User: The target is a bacterial transcriptional regulator of the IclR family.

Target sequence: MYTKDKTGIVMVGRAMEILDYLAGKDKPVGISEMAKDLSLPKATVFRLLNSLEEWNAVECSENEGYQLGCFLIKLGRSASKDLHLIDICKPYMDRIMKEVDENVNLAIEYENAMLSIYSTYSNSSVLSIKTIPISPMYCSAIGKAALAYYDDEKLAAYFKRQDLRKRTAKTIITREAFEKERERIRESGLAYDDEEYEEGLFCMATPLFNAEGAVVACISVSGGYGRMMAKKEKVAEVLRQAKEFIEIYTESMDRFEL

Starting nanobody, numbered sequentially: EVQLVESGGGLVQAGGSLRLSCAASGFTFSENVMYWYRQAPGKQRVVVAVILPNGEIWYSNSVKGRFTISRDNAKNTVYLQMNSLKPEDTAVYYCARRPPGSHPADKHWGQGTQVTVSS

In silico complex, binder last:
Amino acid sequence: MYTKDKTGIVMVGRAMEILDYLAGKDKPVGISEMAKDLSLPKATVFRLLNSLEEWNAVECSENEGYQLGCFLIKLGRSASKDLHLIDICKPYMDRIMKEVDENVNLAIEYENAMLSIYSTYSNSSVLSIKTIPISPMYCSAIGKAALAYYDDEKLAAYFKRQDLRKRTAKTIITREAFEKERERIRESGLAYDDEEYEEGLFCMATPLFNAEGAVVACISVSGGYGRMMAKKEKVAEVLRQAKEFIEIYTESMDRFEL
Amino acid sequence: EVQLVESGGGLVQAGGSLRLSCAASGFTFSENVMYWYRQAPGKQRVVVAVILPNGEIWYSNSVKGRFTISRDNAKNTVYLQMNSLKPEDTAVYYCARRPPGSHPADKHWGQGTQVTVSS
């Protein structure tokens, strides 16, 4: 079933599914596991992988299987060179990291999830909190910052998802329960992940708006609960300050040539 | 009730100076970011200068070095000192404020004051 590709070219859609599948894996994957997980015949997967490997879009590691290849780095760099958001945000994100010494992440909404597009990391943390490339919206600070500004129809549709689960006792998984959180986020301009994604983590985030009031990205600060709680007011201050400067530029971006 | 009242606009020759004022009421002035925008004839409204509660300032490239934004928290007033004025500075100038961390729909605008720079 080719749910995302309506072009009528079946094998292109399947190639994209393989690439997307591999992007979600932490290590190389063999053909048998891939075929099982994608519900595709092994022969089909083999042919697709051969074609993708010819382009260096995938690579095969001896004894480990397949993973994404270097051609995708080239495509990603080309696709991201026109993302003015990274250029705008980077100096302010670097400043936040220097002032609070915690991890700072920039993400955009993509298919009802948050795609990390730029991060800076604390220099002094002994344990690095690894940024997840794609994070759920309902239980991450950065995701809730965006989710709070979905219109009512879109928000209702989001909470009909079958993959919402309590990750901790604090996780919000219903539309009704989220409404109070939505109001709090809209009032304060800040979203919090108070151990909702994982116990021991505390994250703060703020949405970035364009001139029309739509969320174009979100910035977060994440760290261990104790460290973040000790810095909570400072983190709030630096996030709001960065938001104000960044939004001068995102507001002007609707005017292309300033 | 939030109110922003601009004043100080007028007609001035190129190379001259004007000082705009924006008197604010109905909110905690010292906690708010204050903005100056302008709208030239036939063009869209654009930001000119911004001053944060902590005193940090931003200027657009078109006015940097010629315009100075300042605030007086005791008088709930933001100023725009405009020096070395050029005909292209001709516009309606608007004061605006935005509550900390708020949505753009929550931004409040003044009525604007006309600045005309003759050649």
């Amino acid at each position: 079933m080719y749910t995302k590709d309506k072009t009528g070219i079946v094998m292109v859609g399947r190639a994209m599914e393989i690439l997307d599948y591999l992007a979600g894996k932490d290590k190389p994957v063999g053909i048998s596991e891939m075929a099982k997980d994608l519900s595709l015949p092994k022969a089909t997967v083999f042919r697709l992988l051969n074609s993708l490997e010819e382009w260096n879009a995938v690579e095969c590691s001896e004894n480990e299987g397949y993973q994404l290849g270097c051609f995708l780095i080239k495509l990603g760099r080309s696709a991201s060179k026109d993302l003015h958001l990274i250029d705008i945000c980077k100096p302010y994100m670097d400043r936040i990291m220097k002032e609070v010494d915690e991890n700072v992440n920039l993400a955009i909404e993509y298919e009802n999830a948050m795609l990390s597009i730029y991060s800076t990391y604390s220099n002094s943390s002994v344990l690095s909190i690894k940024t997840i490339p794609i994070s759920p919206m309902y239980c991450s600070a950065i995701g809730k910052a965006a989710l709070a500004y979905y219109d009512d129809e879109k928000l209702a549709a989001y909470f009909k998802r079958q993959d919402l689960r309590k990750r901790t006792a604090k996780t919000i998984i219903t539309r009704e329960a989220f409404e109070k959180e939505r109001e709090r986020i809209r009032e304060s301009g800040l979203a919090y992940d108070d151990e909702e994604y994982e116990e021991g983590l505390f994250c703060m985030a703020t949405p970035l708006f364009n001139a029309e009031g739509a969320v174009v990205a979100c910035i977060s600060v994440s760290g261990g609960y104790g460290r973040m709680m000790a810095k909570k007011e400072k983190v709030a201050e630096v996030l709001r300050q960065a938001k104000e400067f960044i939004e001068i530029y995102t507001e002007s971006m609707d005017r292309f040539e300033l | 009730e939030v109110q922003l009242v601009e004043s100080g606009g007028g007609l001035v020759q190129a190379g001259g100076s004007l000082r705009l004022s924006c008197a604010a009421s109905g909110f905690t002035f010292s906690e708010n970011v204050m903005y100056w925008y302008r709208q030239a004839p036939g063009k869209q409204r654009v930001v000119v200068a911004v001053i944060l509660p902590n005193g940090e300032i931003w200027y657009s490239n078109s006015v940097k070095g010629r315009f100075t934004i300042s605030r007086d928290n005791a008088k709930n007033t933001v100023y725009l000192q405009m020096n070395s004025l050029k005909p292209e500075d001709t516009a309606v100038y608007y004061c605006a404020r935005r509550p900390p961390g708020s949505h753009p729909a929550d931004k409040h605008w003044g009525q604007g004051t006309q600045v005309t720079v003759s050649s």

Advisor: All structures and binding changes described here are computed predictions, not experimental observations.

User: What happens with I57K in CDR2, plus P104S and K107Y in CDR3?

Advisor: Together they are predicted to weaken binding greatly, so the starting design remains the current lead. Originally, binder I57 grazes target F245, P104 rests against target F209 and G213, and K107 forms a salt bridge with target E251. The variant cannot be placed reliably, so lost packing and charge pairing are only possible explanations.

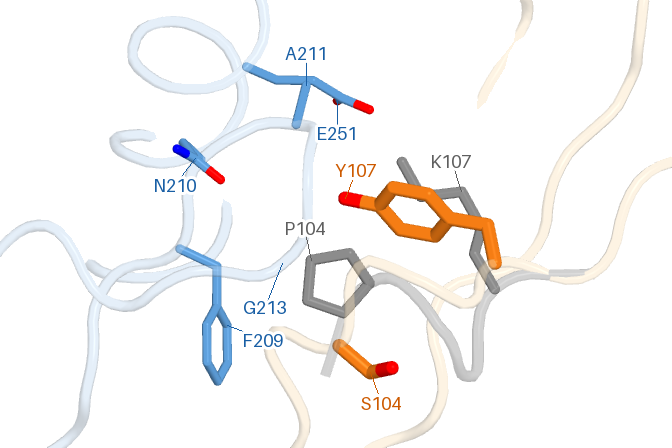
P104S and K107Y are overlaid on the earlier pose near target F209, G213 and E251, with old side chains gray, new ones orange and target residues blue. In every panel, a dashed line is a polar contact in that particular model; the text counts only contacts that most of the models share.

User: How about V33N in CDR1, with G101H and H103N in CDR3?

Advisor: Predicted binding is essentially unchanged, and none is kept. N33 adds a hydrogen bond to target E244, while H101 hydrogen-bonds to target R240 and the S188 backbone. N103, however, loses the histidine's contact with target Y149 and its bond to the G213 backbone. Gains and losses may cancel.

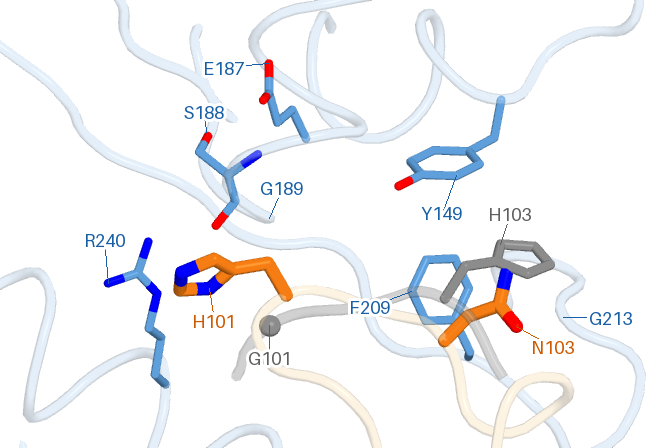
G101H and H103N are shown with target Y149, S188, F209, G213 and R240.

User: What does R98K do in CDR3?

Advisor: This substitution is predicted to strengthen binding greatly, and the variant becomes the current lead. The arginine pairs with target E247 but sits near the positive target K243. Lysine pairs with target E244 instead. The shorter side chain probably keeps a favorable charge pair while easing the repulsion.

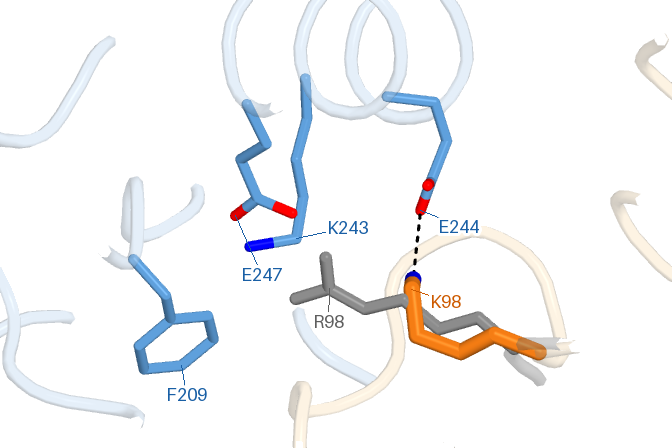
R98K is shown with target K243, E244 and E247.

User: And L52H in CDR2, with P99Y and P100L in CDR3?

Advisor: Much weaker binding is predicted, so all are dropped. H52 retains the leucine's contacts with target Q241 and F245 and adds E244. Y99 still only brushes target E244, while L100 presses closer to target R240 and E244. These contacts do not explain the loss, though removing both prolines might loosen the loop.

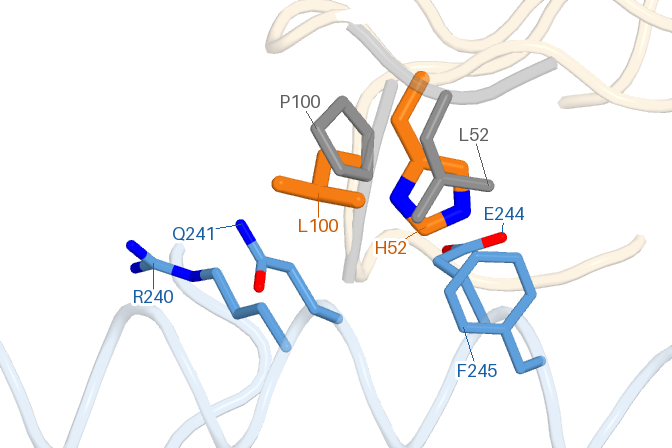
L52H and P100L appear beside target R240, Q241, E244 and F245.

User: What about H103V alone?

Advisor: It is predicted to weaken binding and is not kept. Histidine lies against target Y149, F209 and G213 and hydrogen-bonds to the G213 backbone, whereas valine reaches only F209. Binder framework residue Y37 also loses its hydrogen bond to target E251. Which change matters is unclear, and valine's branched shape may simply suit this loop poorly.

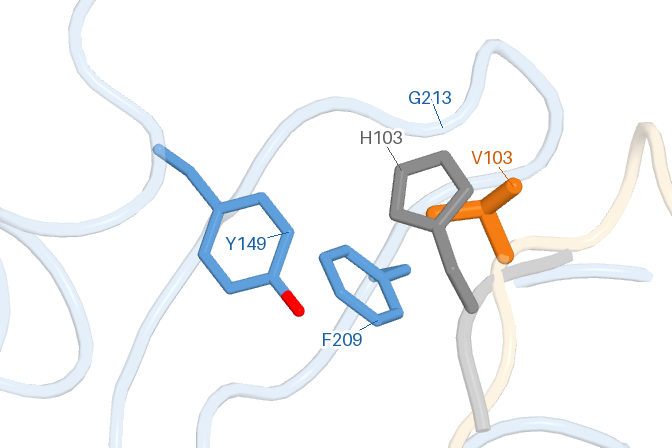
H103V is shown with target Y149, F209 and G213.

User: How does E56L in CDR2 fare?

Advisor: It leaves predicted binding about the same, so E56 stays. Leucine gives up the salt bridge to target R95, keeps contact with target F245 and adds Q241. Either the extra packing compensates, or that salt bridge contributes little.

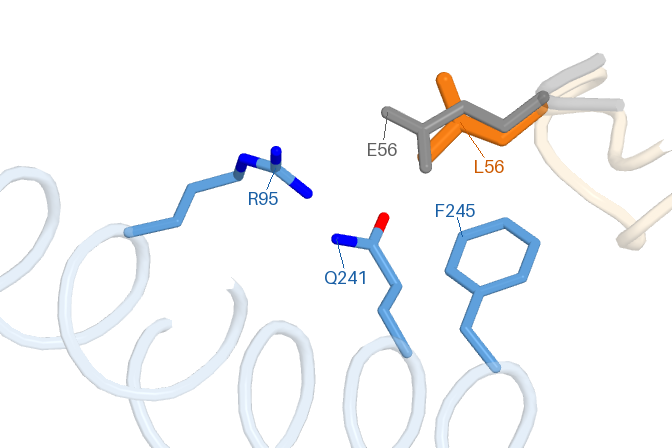
E56L appears with target R95, Q241 and F245.

User: What follows from V50Y, also in CDR2?

Advisor: This step is predicted to weaken binding sharply and is discarded. Valine sits against I248 on a target helix, a snug pairing of hydrophobic side chains. No dependable bound arrangement emerges with tyrosine, whose ring is plausibly too large for the space.

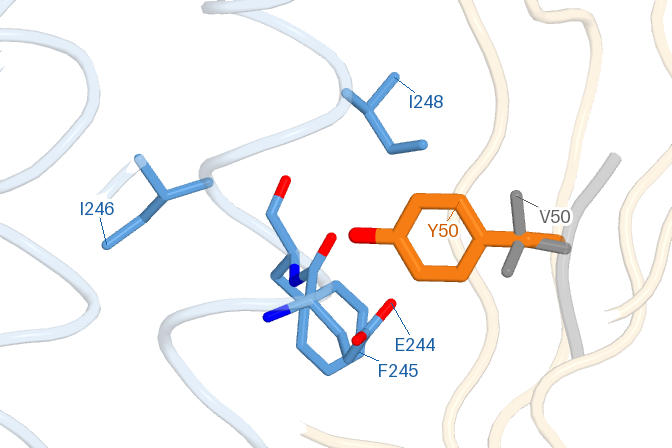
V50Y is shown near target E244, F245 and I248.

User: What if G101H is made by itself?

Advisor: Binding is predicted to weaken, so glycine remains. In the current lead, its backbone hydrogen-bonds to target E244. Histidine loses that bond and leans on target S188 and R240 instead. The starting design has no such bond to lose, which may help explain why the earlier combination containing G101H makes little difference.

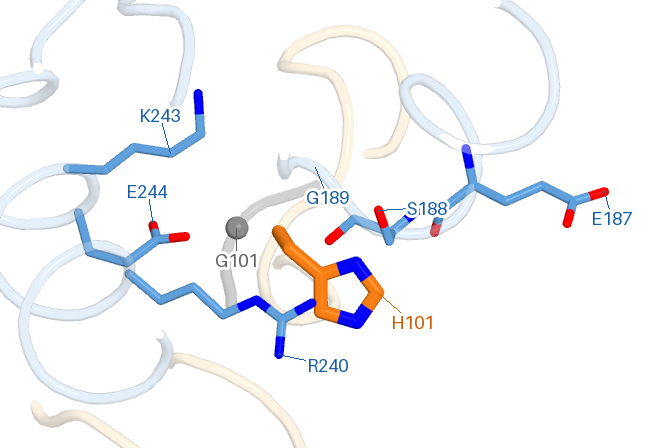
G101H appears beside target S188, R240 and E244.

User: And K98L?

Advisor: Leucine here is predicted to weaken binding greatly, and K98 is retained. The salt bridge with target E244 gives way to a glancing contact, since leucine has no charge to offer the carboxylate. Taken with the arginine result, this suggests that position 98 needs a positive charge placed precisely.

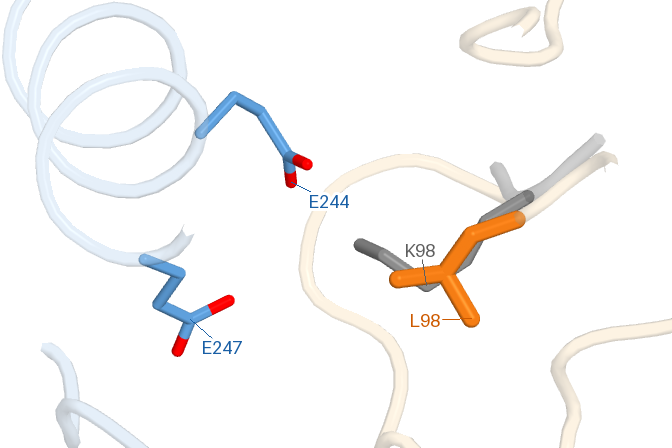
K98L is shown with target E244 and E247.

User: What comes of W58M in CDR2, together with P100K and G101N?

Advisor: The prediction is far weaker binding, so the current lead stands. Methionine still meets target F245, I248 and Y249, but lacks tryptophan's broad ring and its hydrogen bond to Y249. K100 only skims target E244, while N101 keeps the backbone bond to E244 and adds contact with target R240. Some packing shifts elsewhere too. Losing tryptophan is a plausible cause, but this step does not isolate it.

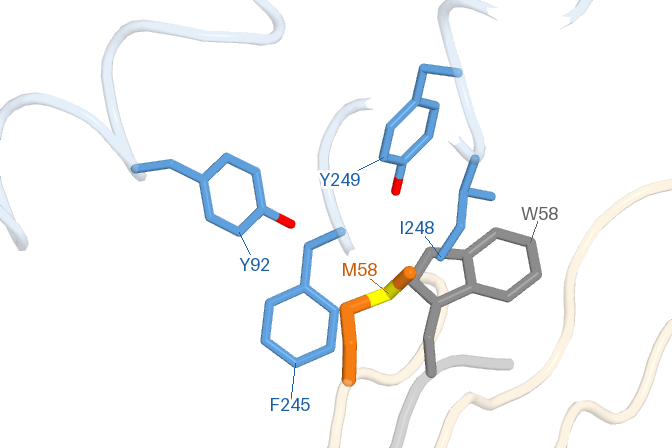
W58M appears with target Y92, F245, I248 and Y249.

User: How do P99A, G101Y and S102R in CDR3 compare?

Advisor: They are predicted to weaken binding and are left behind. A99, like proline, hardly reaches target E244. Y101 keeps the backbone bond to E244 and spreads over target S188, G189, R240 and K243. R102 loses the serine's faint contacts and finds no stable partner. The added packing seems not to offset some other cost, perhaps in loop shape, that the contacts do not reveal.

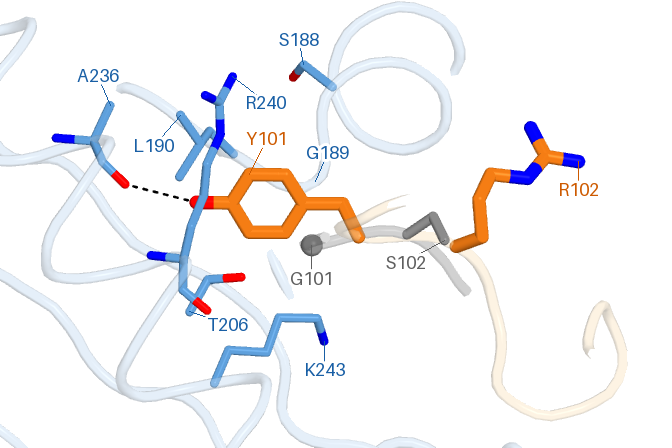
G101Y and S102R are shown near target S188, G189, R240 and K243.

User: What does P99R do?

Advisor: It is predicted to strengthen binding and joins R98K in the current lead. Proline makes only a marginal contact with target E244. Arginine reaches E187 on another target helix, forming a salt bridge with its side chain and a hydrogen bond to its backbone. Its length and charge probably give the loop an extra anchor.

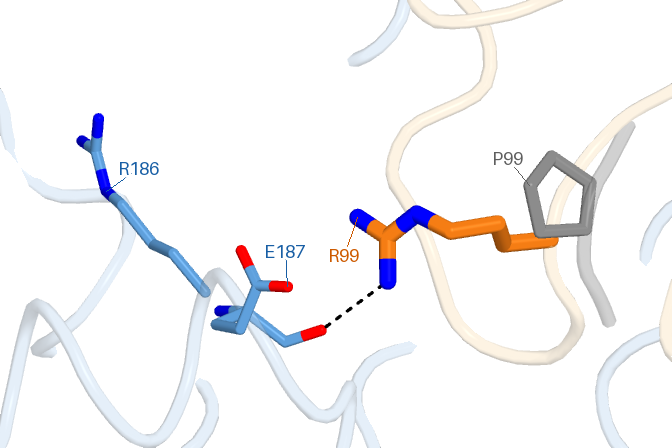
P99R appears beside target R186 and E187.

User: And H103P?

Advisor: Predicted binding holds roughly steady, and H103 stays. Proline touches target F209 but loses Y149 and G213, while binder N54 gains a hydrogen bond to target E237. Valine loses the same local contacts, so those losses alone cannot explain its poorer result. Loop shape or the differing hydrogen bonds elsewhere may separate the two.

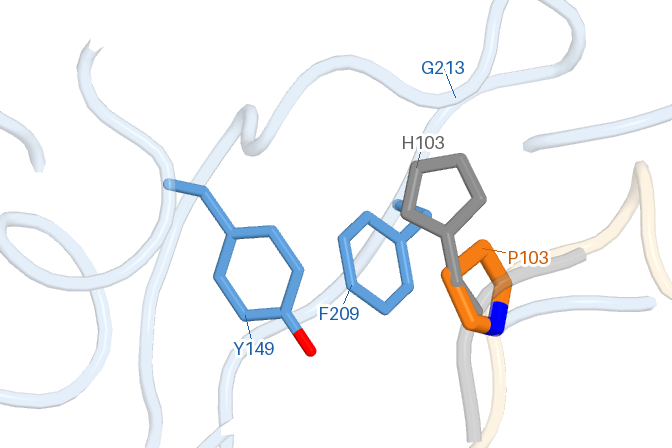
H103P is shown with target Y149, F209 and G213.

User: What about Y35R in CDR1, with P100E and K107R?

Advisor: This combination is predicted to strengthen binding, and all three substitutions enter the current lead. Binder position 35 trades a hydrogen bond to target E244 for a salt bridge with target E251, and R107 preserves the lysine's bridge to E251. E100 settles against target R240 and E244, which proline only grazes. Binder P104 gains contact with E251, while binder Y37 and N54 lose hydrogen bonds to target E251 and Q241, respectively. More positive charge around E251 may help, but no substitution can be credited alone.

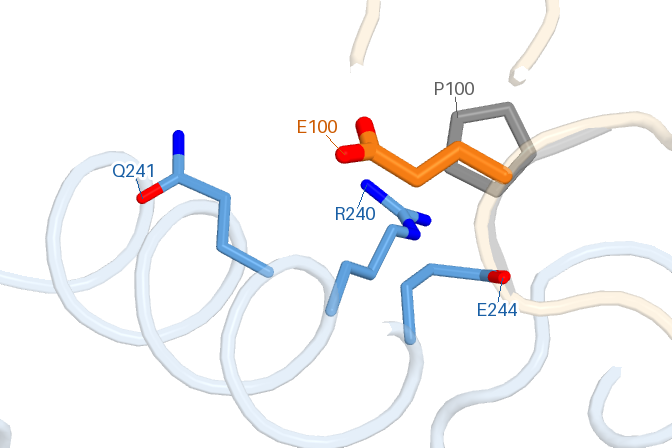
P100E appears with target R240, Q241 and E244.

User: Which design ranks highest overall?

Advisor: The one carrying Y35R, R98K, P99R, P100E and K107R, which is predicted to bind far more strongly than the start.

Final sequence: EVQLVESGGGLVQAGGSLRLSCAASGFTFSENVMRWYRQAPGKQRVVVAVILPNGEIWYSNSVKGRFTISRDNAKNTVYLQMNSLKPEDTAVYYCARKREGSHPADRHWGQGTQVTVSS

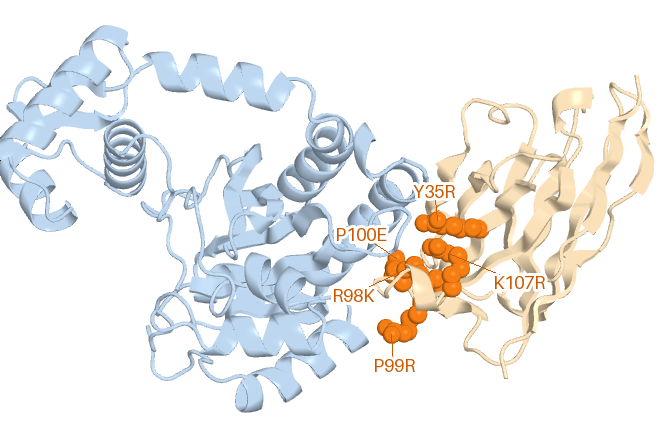
The whole final complex shows the target in pale blue and the binder in pale orange, with side chains that differ from the start as orange spheres.

User: What does this target want from a binder?

Advisor: The predictions favor well-placed positive side chains facing the target's glutamates. The clearest cases are binder K98 against target E244 and binder R99 against target E187. Binder R35 and R107 meet target E251, though their support comes only from a combined step.

They also favor keeping the hydrophobic contacts along the target helix bearing F245, I248 and Y249. That means a compact valine at binder position 50 and, less certainly, leucine at 52 and tryptophan at 58. In CDR3, glycine suits position 101, where the backbone bonds to target E244, and H103 and P104 cover target F209. Binder position 103 also tolerates proline, and 56 tolerates leucine.

The predictions argue against a bulky ring at binder position 50, leucine or arginine at 98, histidine at 101 and valine at 103. Extra contact alone does not reliably strengthen predicted binding; the charge and fit of each side chain appear to matter more.